Fitting a minibinder to a Pseudomonas DUF1190 protein

A tryptophan, the only one in the target sequence, sits on a helix at the site explored here, in company with several loops and strands. The target is a DUF1190 domain-containing protein from Pseudomonas, possibly just one domain of it, and the binder is a helical minibinder of 70 residues.

Target sequence: MKRSKCLHLVLLGASPLIMTGCNDKPETGFLYRDPLDCQSGGLFKAGLCEQEYARVLALHRQIAPRYTTQADCEADFGSARCQGVDQVSGAYAPLLSGYLLGTVPVSATGSQGQRLDWLEQRFPSEPLYQGLGDDHLRSNCNEYVGRRSGPLLVSNALTRIRPAPHVQRGGFGLKASALCSQGG

Starting binder: MSDEVRRRLSEAFDAPDEIAQNLLVATLVFFGYDADWIEDSDEESVDEAFDSISDEDFRAFAESMKELRQ

The predicted pose of the binder on its target:
């Protein structure tokens, strides 16, 4: 569902969205390709960039899209962009392309002394993947997240970790549908 | 972004000019603007959006973000 039923400023293309009466506020997240990209953006210190990336690598090993064959994976991600996953399945998965760094604590006080609250709705950092054909980074469920490093608004659906999807050739990338929303 | 917006960002964040665009995007996203809109819109529209943020709110956000960069 779009947020149009509960909370939208109904007017003005350039105006910020004003949130009233609904819990579907988007989160602020940060898209980076690796810790050096995160550091070069100037928003976070190196230790935080690296700590969250280590978390993302661990999660990536568990939730990256799974293919039955290396050839099918490489058809979606490119030559040499796939590897055999751990010792359990014998499946194949893409290499990590980047990460969405979740909202980190920042203290701020608004113009009337109220606490600015986006900082209290944290979500775990998560792996992102780039398929063939464009520079878009996508969730493990093939949902578009962003194409440029730095901050972005992230829908609440993207802040929930989903298990690894099992994917057929052509099932990831620009022309494919979102995977996990289809239920199987 | 205009030279004036760049100067305001660099000054408030105590940051080099080269990351001013990143600071503009972070500021606008924090105040509710979509990152793709920011990247796809003309300079005047983005500068107007930035100017719509009260100076007090902007400076409070900038001070908080400096803590994450240290």

Every structure and every effect of a sequence change described here comes from computer prediction, and none has been measured. Each variant is built on the baseline, the best design so far, and compared with it. Replacements are always in the binder.

What happens with L23Y and E56H together? L23, in the binder's second helix, only grazes target L43, while E56, in the fifth, has no lasting contact.

Prediction: The pair is expected to weaken binding, so the starting design remains the baseline. Y23 lies against target L43 and hydrogen-bonds to the backbone of G42, and H56 brushes target T109, G110 and S111. Binder N22 gains contact with target G41, but binder I19 loses its contact with target G42, as does the hydrogen bond from binder R69. The tyrosine may displace more useful partners of this loop.

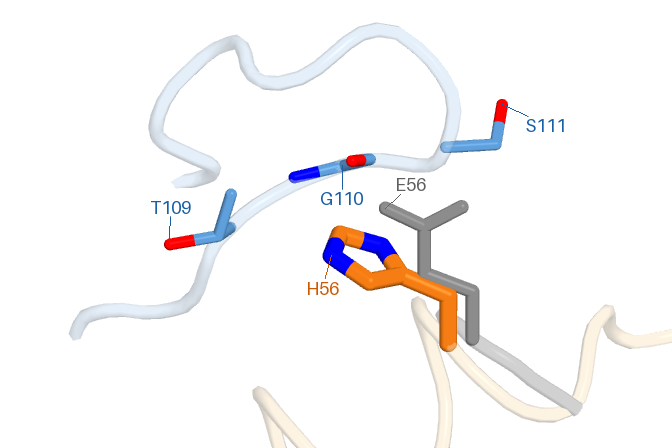
E56H beside target T109, G110 and S111, with the old side chain gray, the new one orange and target residues blue. Here and below, any dashes link polar atoms that lie close in one sampled model; the description keeps to bonds found in a majority of the models.

How do A35N and L68M fare? A35, in the third helix, rests on target L152. L68, in the fifth, meets target F44 and V104 and forms a backbone-to-backbone hydrogen bond with K45.

Prediction: Computed affinity is lower, and both are dropped. N35 still touches target L152. M68 keeps target F44 and the K45 bond, trading V104 for P105 and L119. A polar amide against leucine or a more flexible chain at 68 could be responsible.

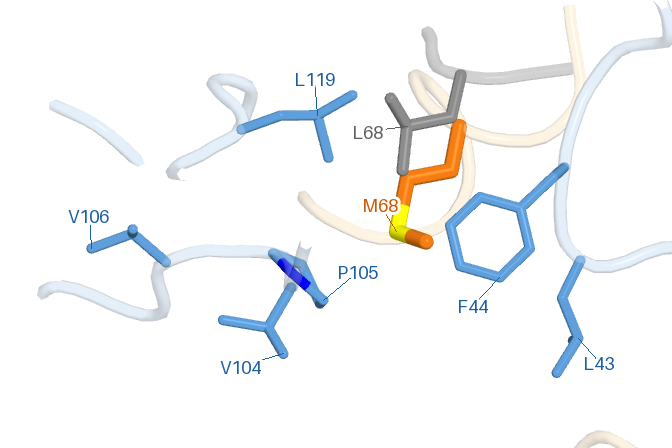
L68M among target L43, F44, V104, P105, V106 and L119.

What does V29N do? V29, in the second helix, sits against the target strand formed by P151, L152 and L153.

Prediction: It is predicted to weaken binding greatly and is discarded. The model cannot place this variant reliably, so its contacts are unknown. Asparagine probably lacks both the shape and the nonpolar surface with which valine fits the strand.

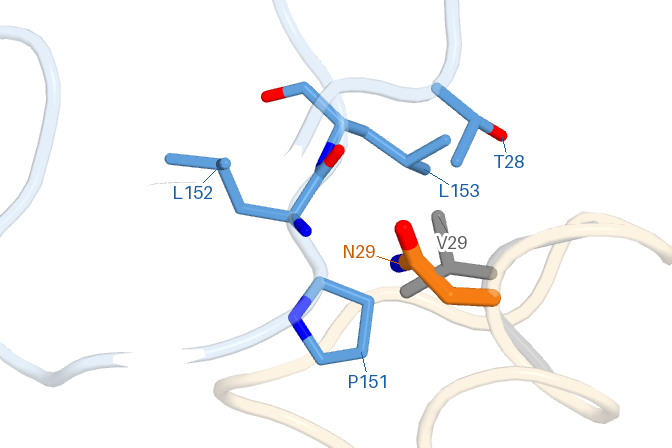
V29N with target T28, P151, L152 and L153.

What about A26S? A26, one helical turn earlier, touches target L43 and P151.

Prediction: Predicted affinity is much lower, with no dependable binding arrangement, and alanine stays. Serine adds only a hydroxyl, which suggests a snug, nonpolar space with little room for an extra atom and no partner for a polar one.

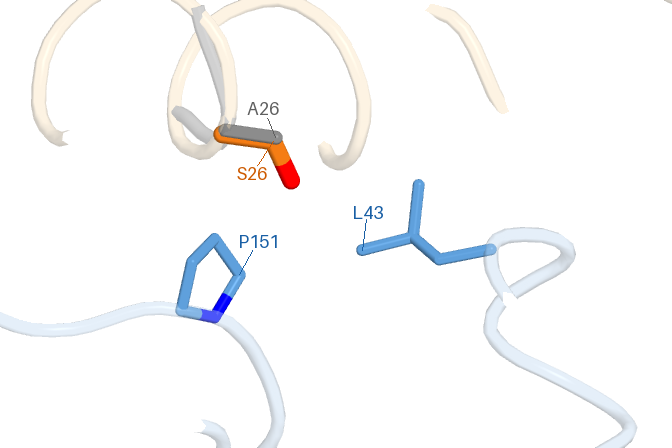
A26S laid onto the baseline's pose, beside target L43 and P151.

What follows from R69H? R69, near the end of the fifth helix, lies along target G42 and L43 and hydrogen-bonds to the G42 backbone.

Prediction: Modelled binding is weaker, and arginine is retained. The variant's position on the target is uncertain. Histidine is shorter and stiffer, and may be unable to cover the loop while reaching its backbone.

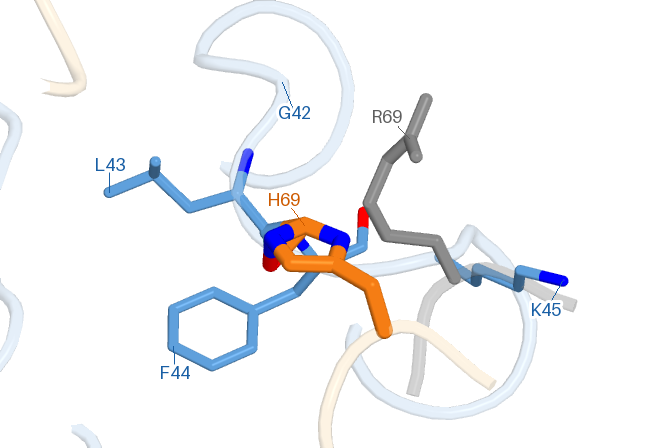
R69H near target G42, L43, F44 and K45.

How does N22H compare? N22, in the second helix, hydrogen-bonds to the backbone of target G41.

Prediction: This replacement also lowers predicted affinity and is left behind. No trustworthy complex emerges. Histidine can form hydrogen bonds, but its ring may not offer one at the distance and angle of the compact amide.

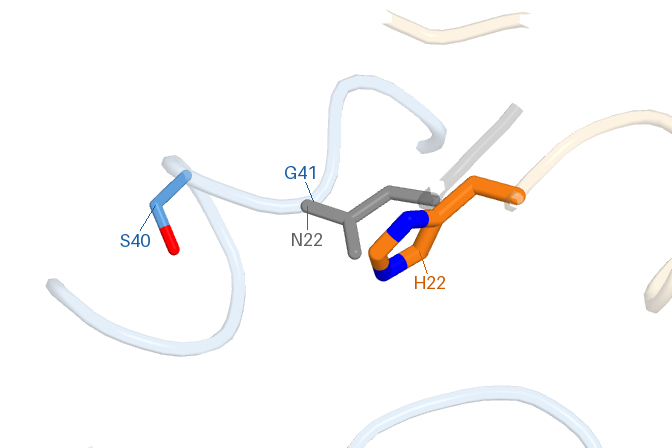
N22H next to target S40 and G41.

What comes of pairing D55P with M65Q? Both are in the fifth helix, where D55 has no regular target partner and M65 leans on target L43.

Prediction: A large loss of affinity is predicted, and neither is kept. The binder's placement is unresolved. Proline could disturb the helix, and glutamine puts a polar group against leucine, but this variant cannot separate the two effects.

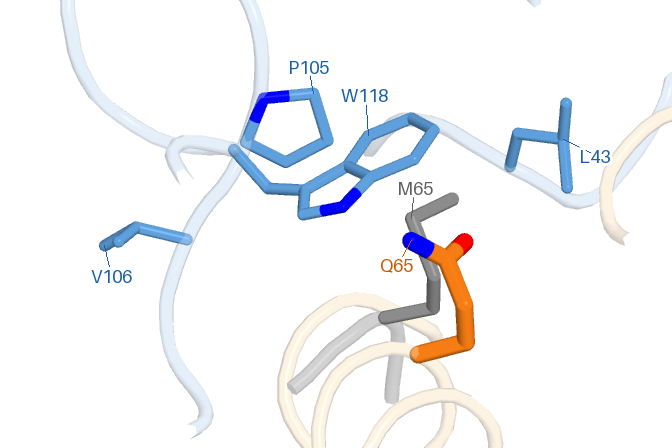
M65Q with target L43, P105, V106 and W118.

What if I19A is combined with A26L? I19, in a binder loop, touches target G42, and A26 contacts target L43 and P151.

Prediction: The combination is expected to weaken binding sharply and is set aside. There is no reliable complex to inspect. Leucine may overfill position 26, in keeping with the serine result, although shortening I19 could also contribute.

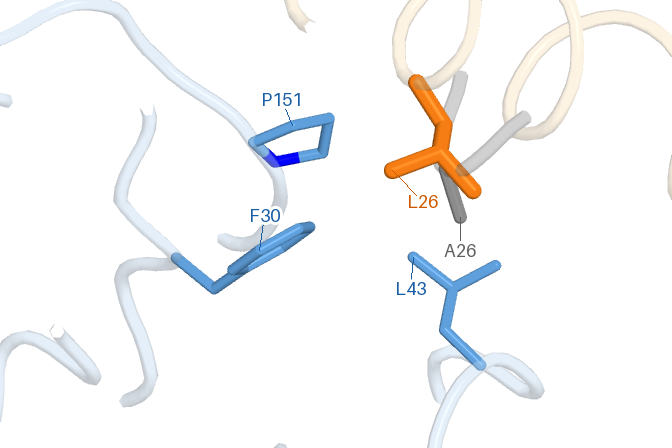
A26L beside target F30, L43 and P151.

How do V29L and D57N perform together? V29 covers target P151, L152 and L153, whereas D57, in the fifth helix, makes no consistent contact.

Prediction: Computed affinity falls steeply, and the baseline stands. The model finds no convincing fit. Leucine is nonpolar but longer than valine and branched farther out, so shape may matter at 29, though D57N cannot be excluded as a cause.

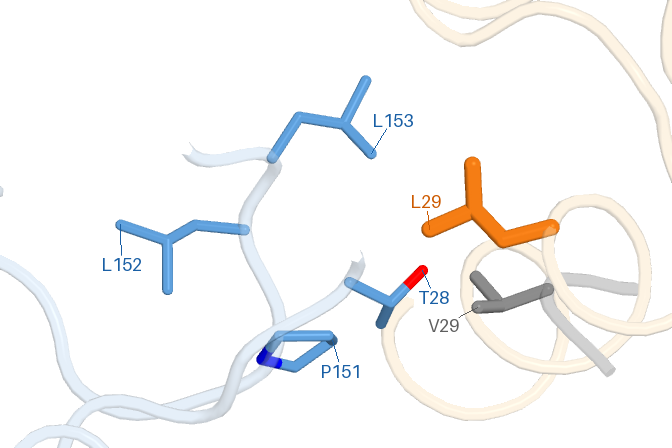
V29L with target T28, P151, L152 and L153.

What is the effect of Y33M? Y33, in the loop after the second helix, makes only glancing contact with target L153.

Prediction: Predicted affinity is lower, so tyrosine stays. M33 touches target L153 just as lightly, but the binder shifts on the target. The local contacts do not explain the loss.

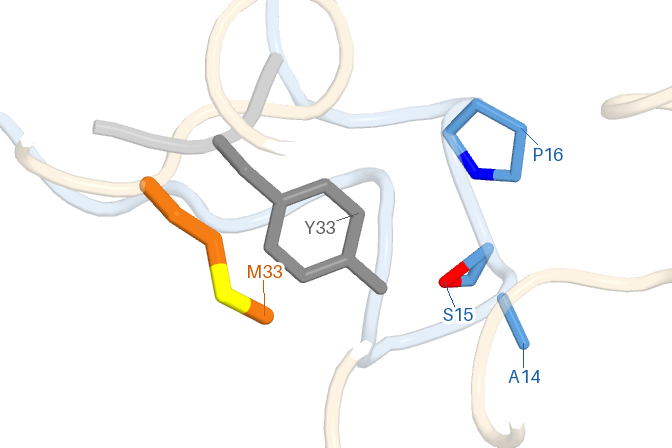
Y33M near target A14, S15 and P16.

What do F31Y and L68I do together? F31, in the second helix, has no persistent target contact. L68 touches target F44 and V104 and shares a backbone hydrogen bond with K45.

Prediction: Modelled affinity is essentially unchanged, and the pair is not adopted. Y31 still has no steady partner, while I68 exchanges the leucine's contacts, including the hydrogen bond, for target L119. Position 68 seems able to use another nonpolar contact, unless the two replacements offset each other.

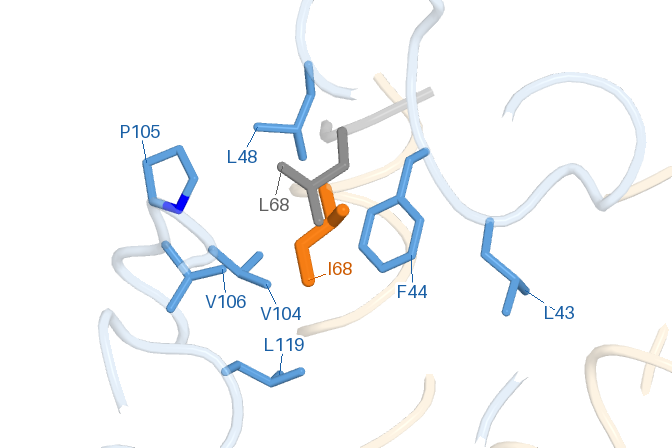
L68I among target L43, F44, L48, V104, P105, V106 and L119.

What happens with F30K and S64T? Binder F30, in the second helix, rests against target W118, the lone tryptophan. S64, in the fifth, meets target V106 and S107.

Prediction: Together they are predicted to weaken binding, and both are dropped. The new contacts cannot be established. Lysine may be a poor substitute for a ring against tryptophan, or threonine's extra methyl may crowd the target loop.

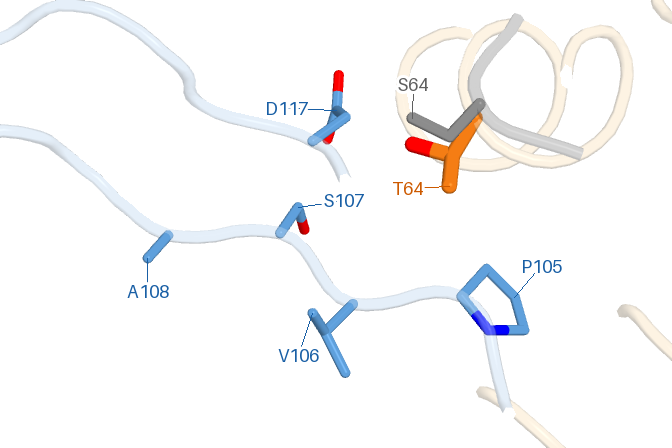
S64T near target P105, V106, S107, A108 and D117.

How does V25A with D57E compare? V25, in the second helix, touches target P151, and D57 has no stable hold on the target.

Prediction: Predicted affinity is higher, and this variant becomes the baseline. A25 keeps the contact with target P151, and the longer E57 just reaches target W118. Less bulk at 25 may let the helix settle against the strand, but either replacement could account for the gain.

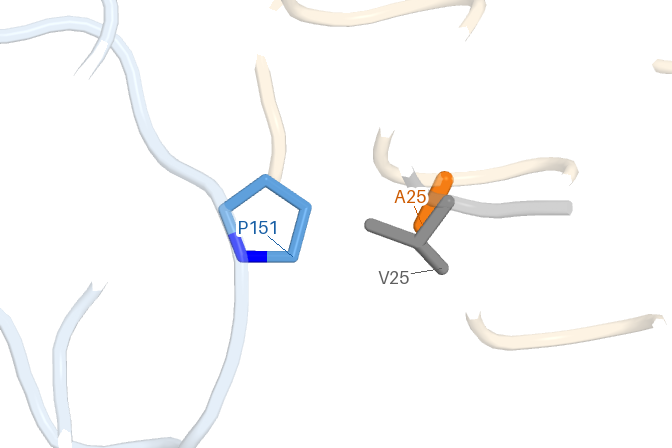
V25A beside target P151.

What does M65R do to this baseline? M65 lies against the nonpolar side chain of target L43.

Prediction: Binding is predicted to be much weaker, with no well-defined complex, so methionine remains. Arginine brings bulk and charge to a hydrophobic surface. This result and the glutamine variant both fit a preference for a nonpolar side chain here.

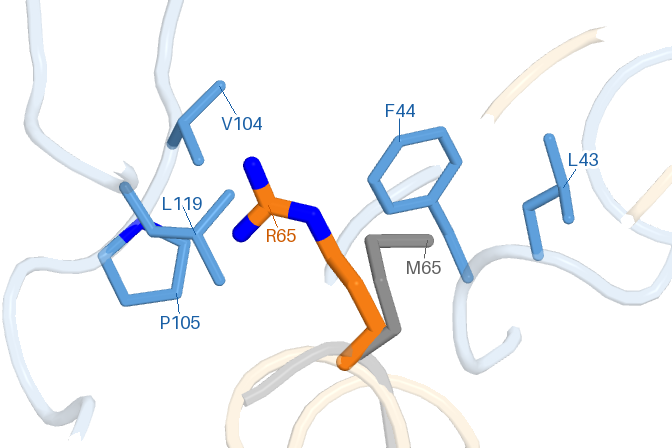
M65R laid onto the baseline's pose, with target L43, F44, V104, P105 and L119.

What about V29I? V29 still occupies its place on target P151, L152 and L153.

Prediction: Computed affinity is far lower, and valine is kept. Again the binder cannot be positioned with confidence. Isoleucine shares valine's branching and adds just one carbon. Alongside the asparagine and leucine variants, this suggests a space closely matched to valine.

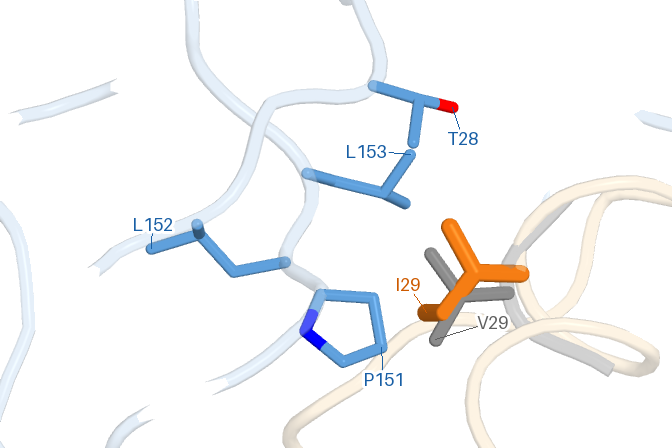
V29I with target T28, P151, L152 and L153.

What follows from L23A? In the current baseline, L23 presses against target L43.

Prediction: The replacement is predicted to strengthen binding and joins the baseline. A23 only skims target L43, which binder N22 now contacts. Binder A26 gains target F30 and binder M65 gains target F44, while binder E39 no longer lies against target R148. A small side chain may let neighbors seat more closely, which also fits the loss in the variant carrying tyrosine here.

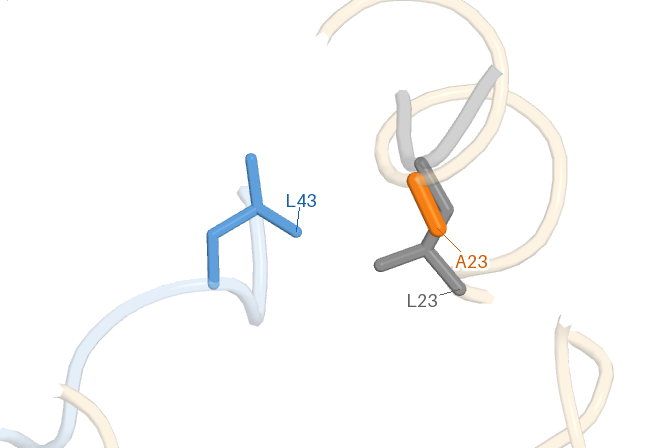
L23A beside target L43.

What is the effect of E18S? E18, in the loop before the second helix, has no sustained contact with the target.

Prediction: Predicted affinity rises, and S18 is carried forward. Serine has no steady target partner either. Elsewhere, binder E57 settles onto target W118 as binder F61 leaves it. The contacts offer no direct explanation, though a change in charge or loop shape might act indirectly.

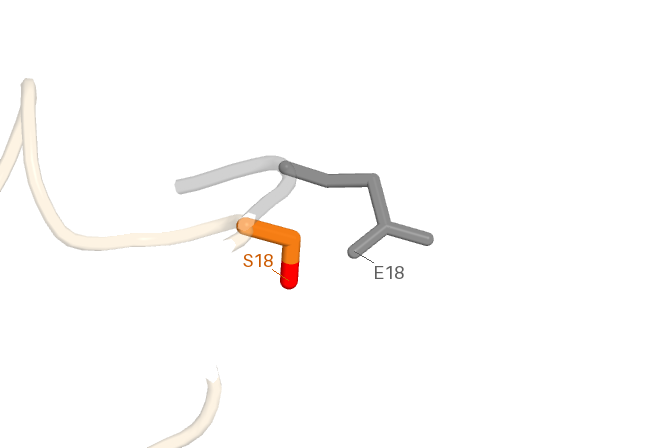
E18S, with no target residue close enough to be drawn.

The best design overall carries E18S, L23A, V25A and D57E. Its predicted affinity is much higher than that of the starting design, and its interface is modelled with confidence.

Final binder: MSDEVRRRLSEAFDAPDSIAQNALAATLVFFGYDADWIEDSDEESVDEAFDSISDEEFRAFAESMKELRQ

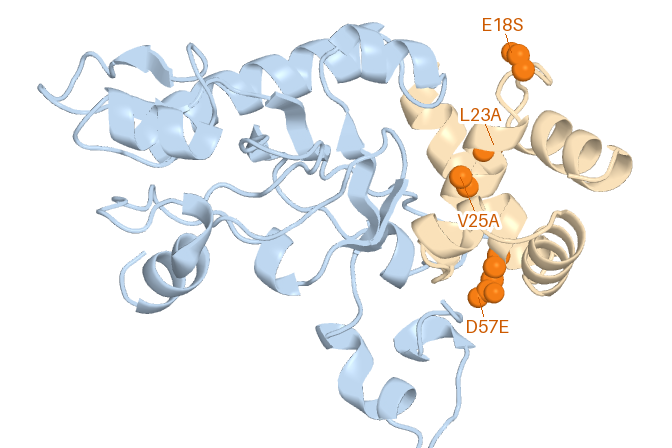
The whole final complex, with the target pale blue, the binder pale orange and the side chains that differ from the start as orange spheres.

The predictions favor a second helix that presents small, closely fitting nonpolar side chains. Binder V29 suits the target strand from P151 to L153, and binder A26 suits target P151 and F30. Even modest additions at either position are heavily penalized. Alanine is also favored at 23, and at 25 when paired with E57.

At the target's G41 to K45 stretch, the predictions favor a mixture of backbone hydrogen bonds and nonpolar contact. Binder N22 bonds to target G41 and binder R69 to target G42, and histidine is a poorer choice for either. Binder M65 and L68 cover target F44, with L68 also bonding to the K45 backbone. Position 68 appears to allow some variation, whereas polar or charged groups at 65 are best avoided.

Around target W118, the final model places the aromatic rings of binder F30 and F31, along with E57. Binder D36 forms a salt bridge with target R148, and binder E56 a hydrogen bond with target Q114, though these pairings are not tested in isolation. Above all, the predictions favor keeping the backbone hydrogen bonds to target G41 and G42 and avoiding extra bulk or polarity where the second helix meets target L43 and P151.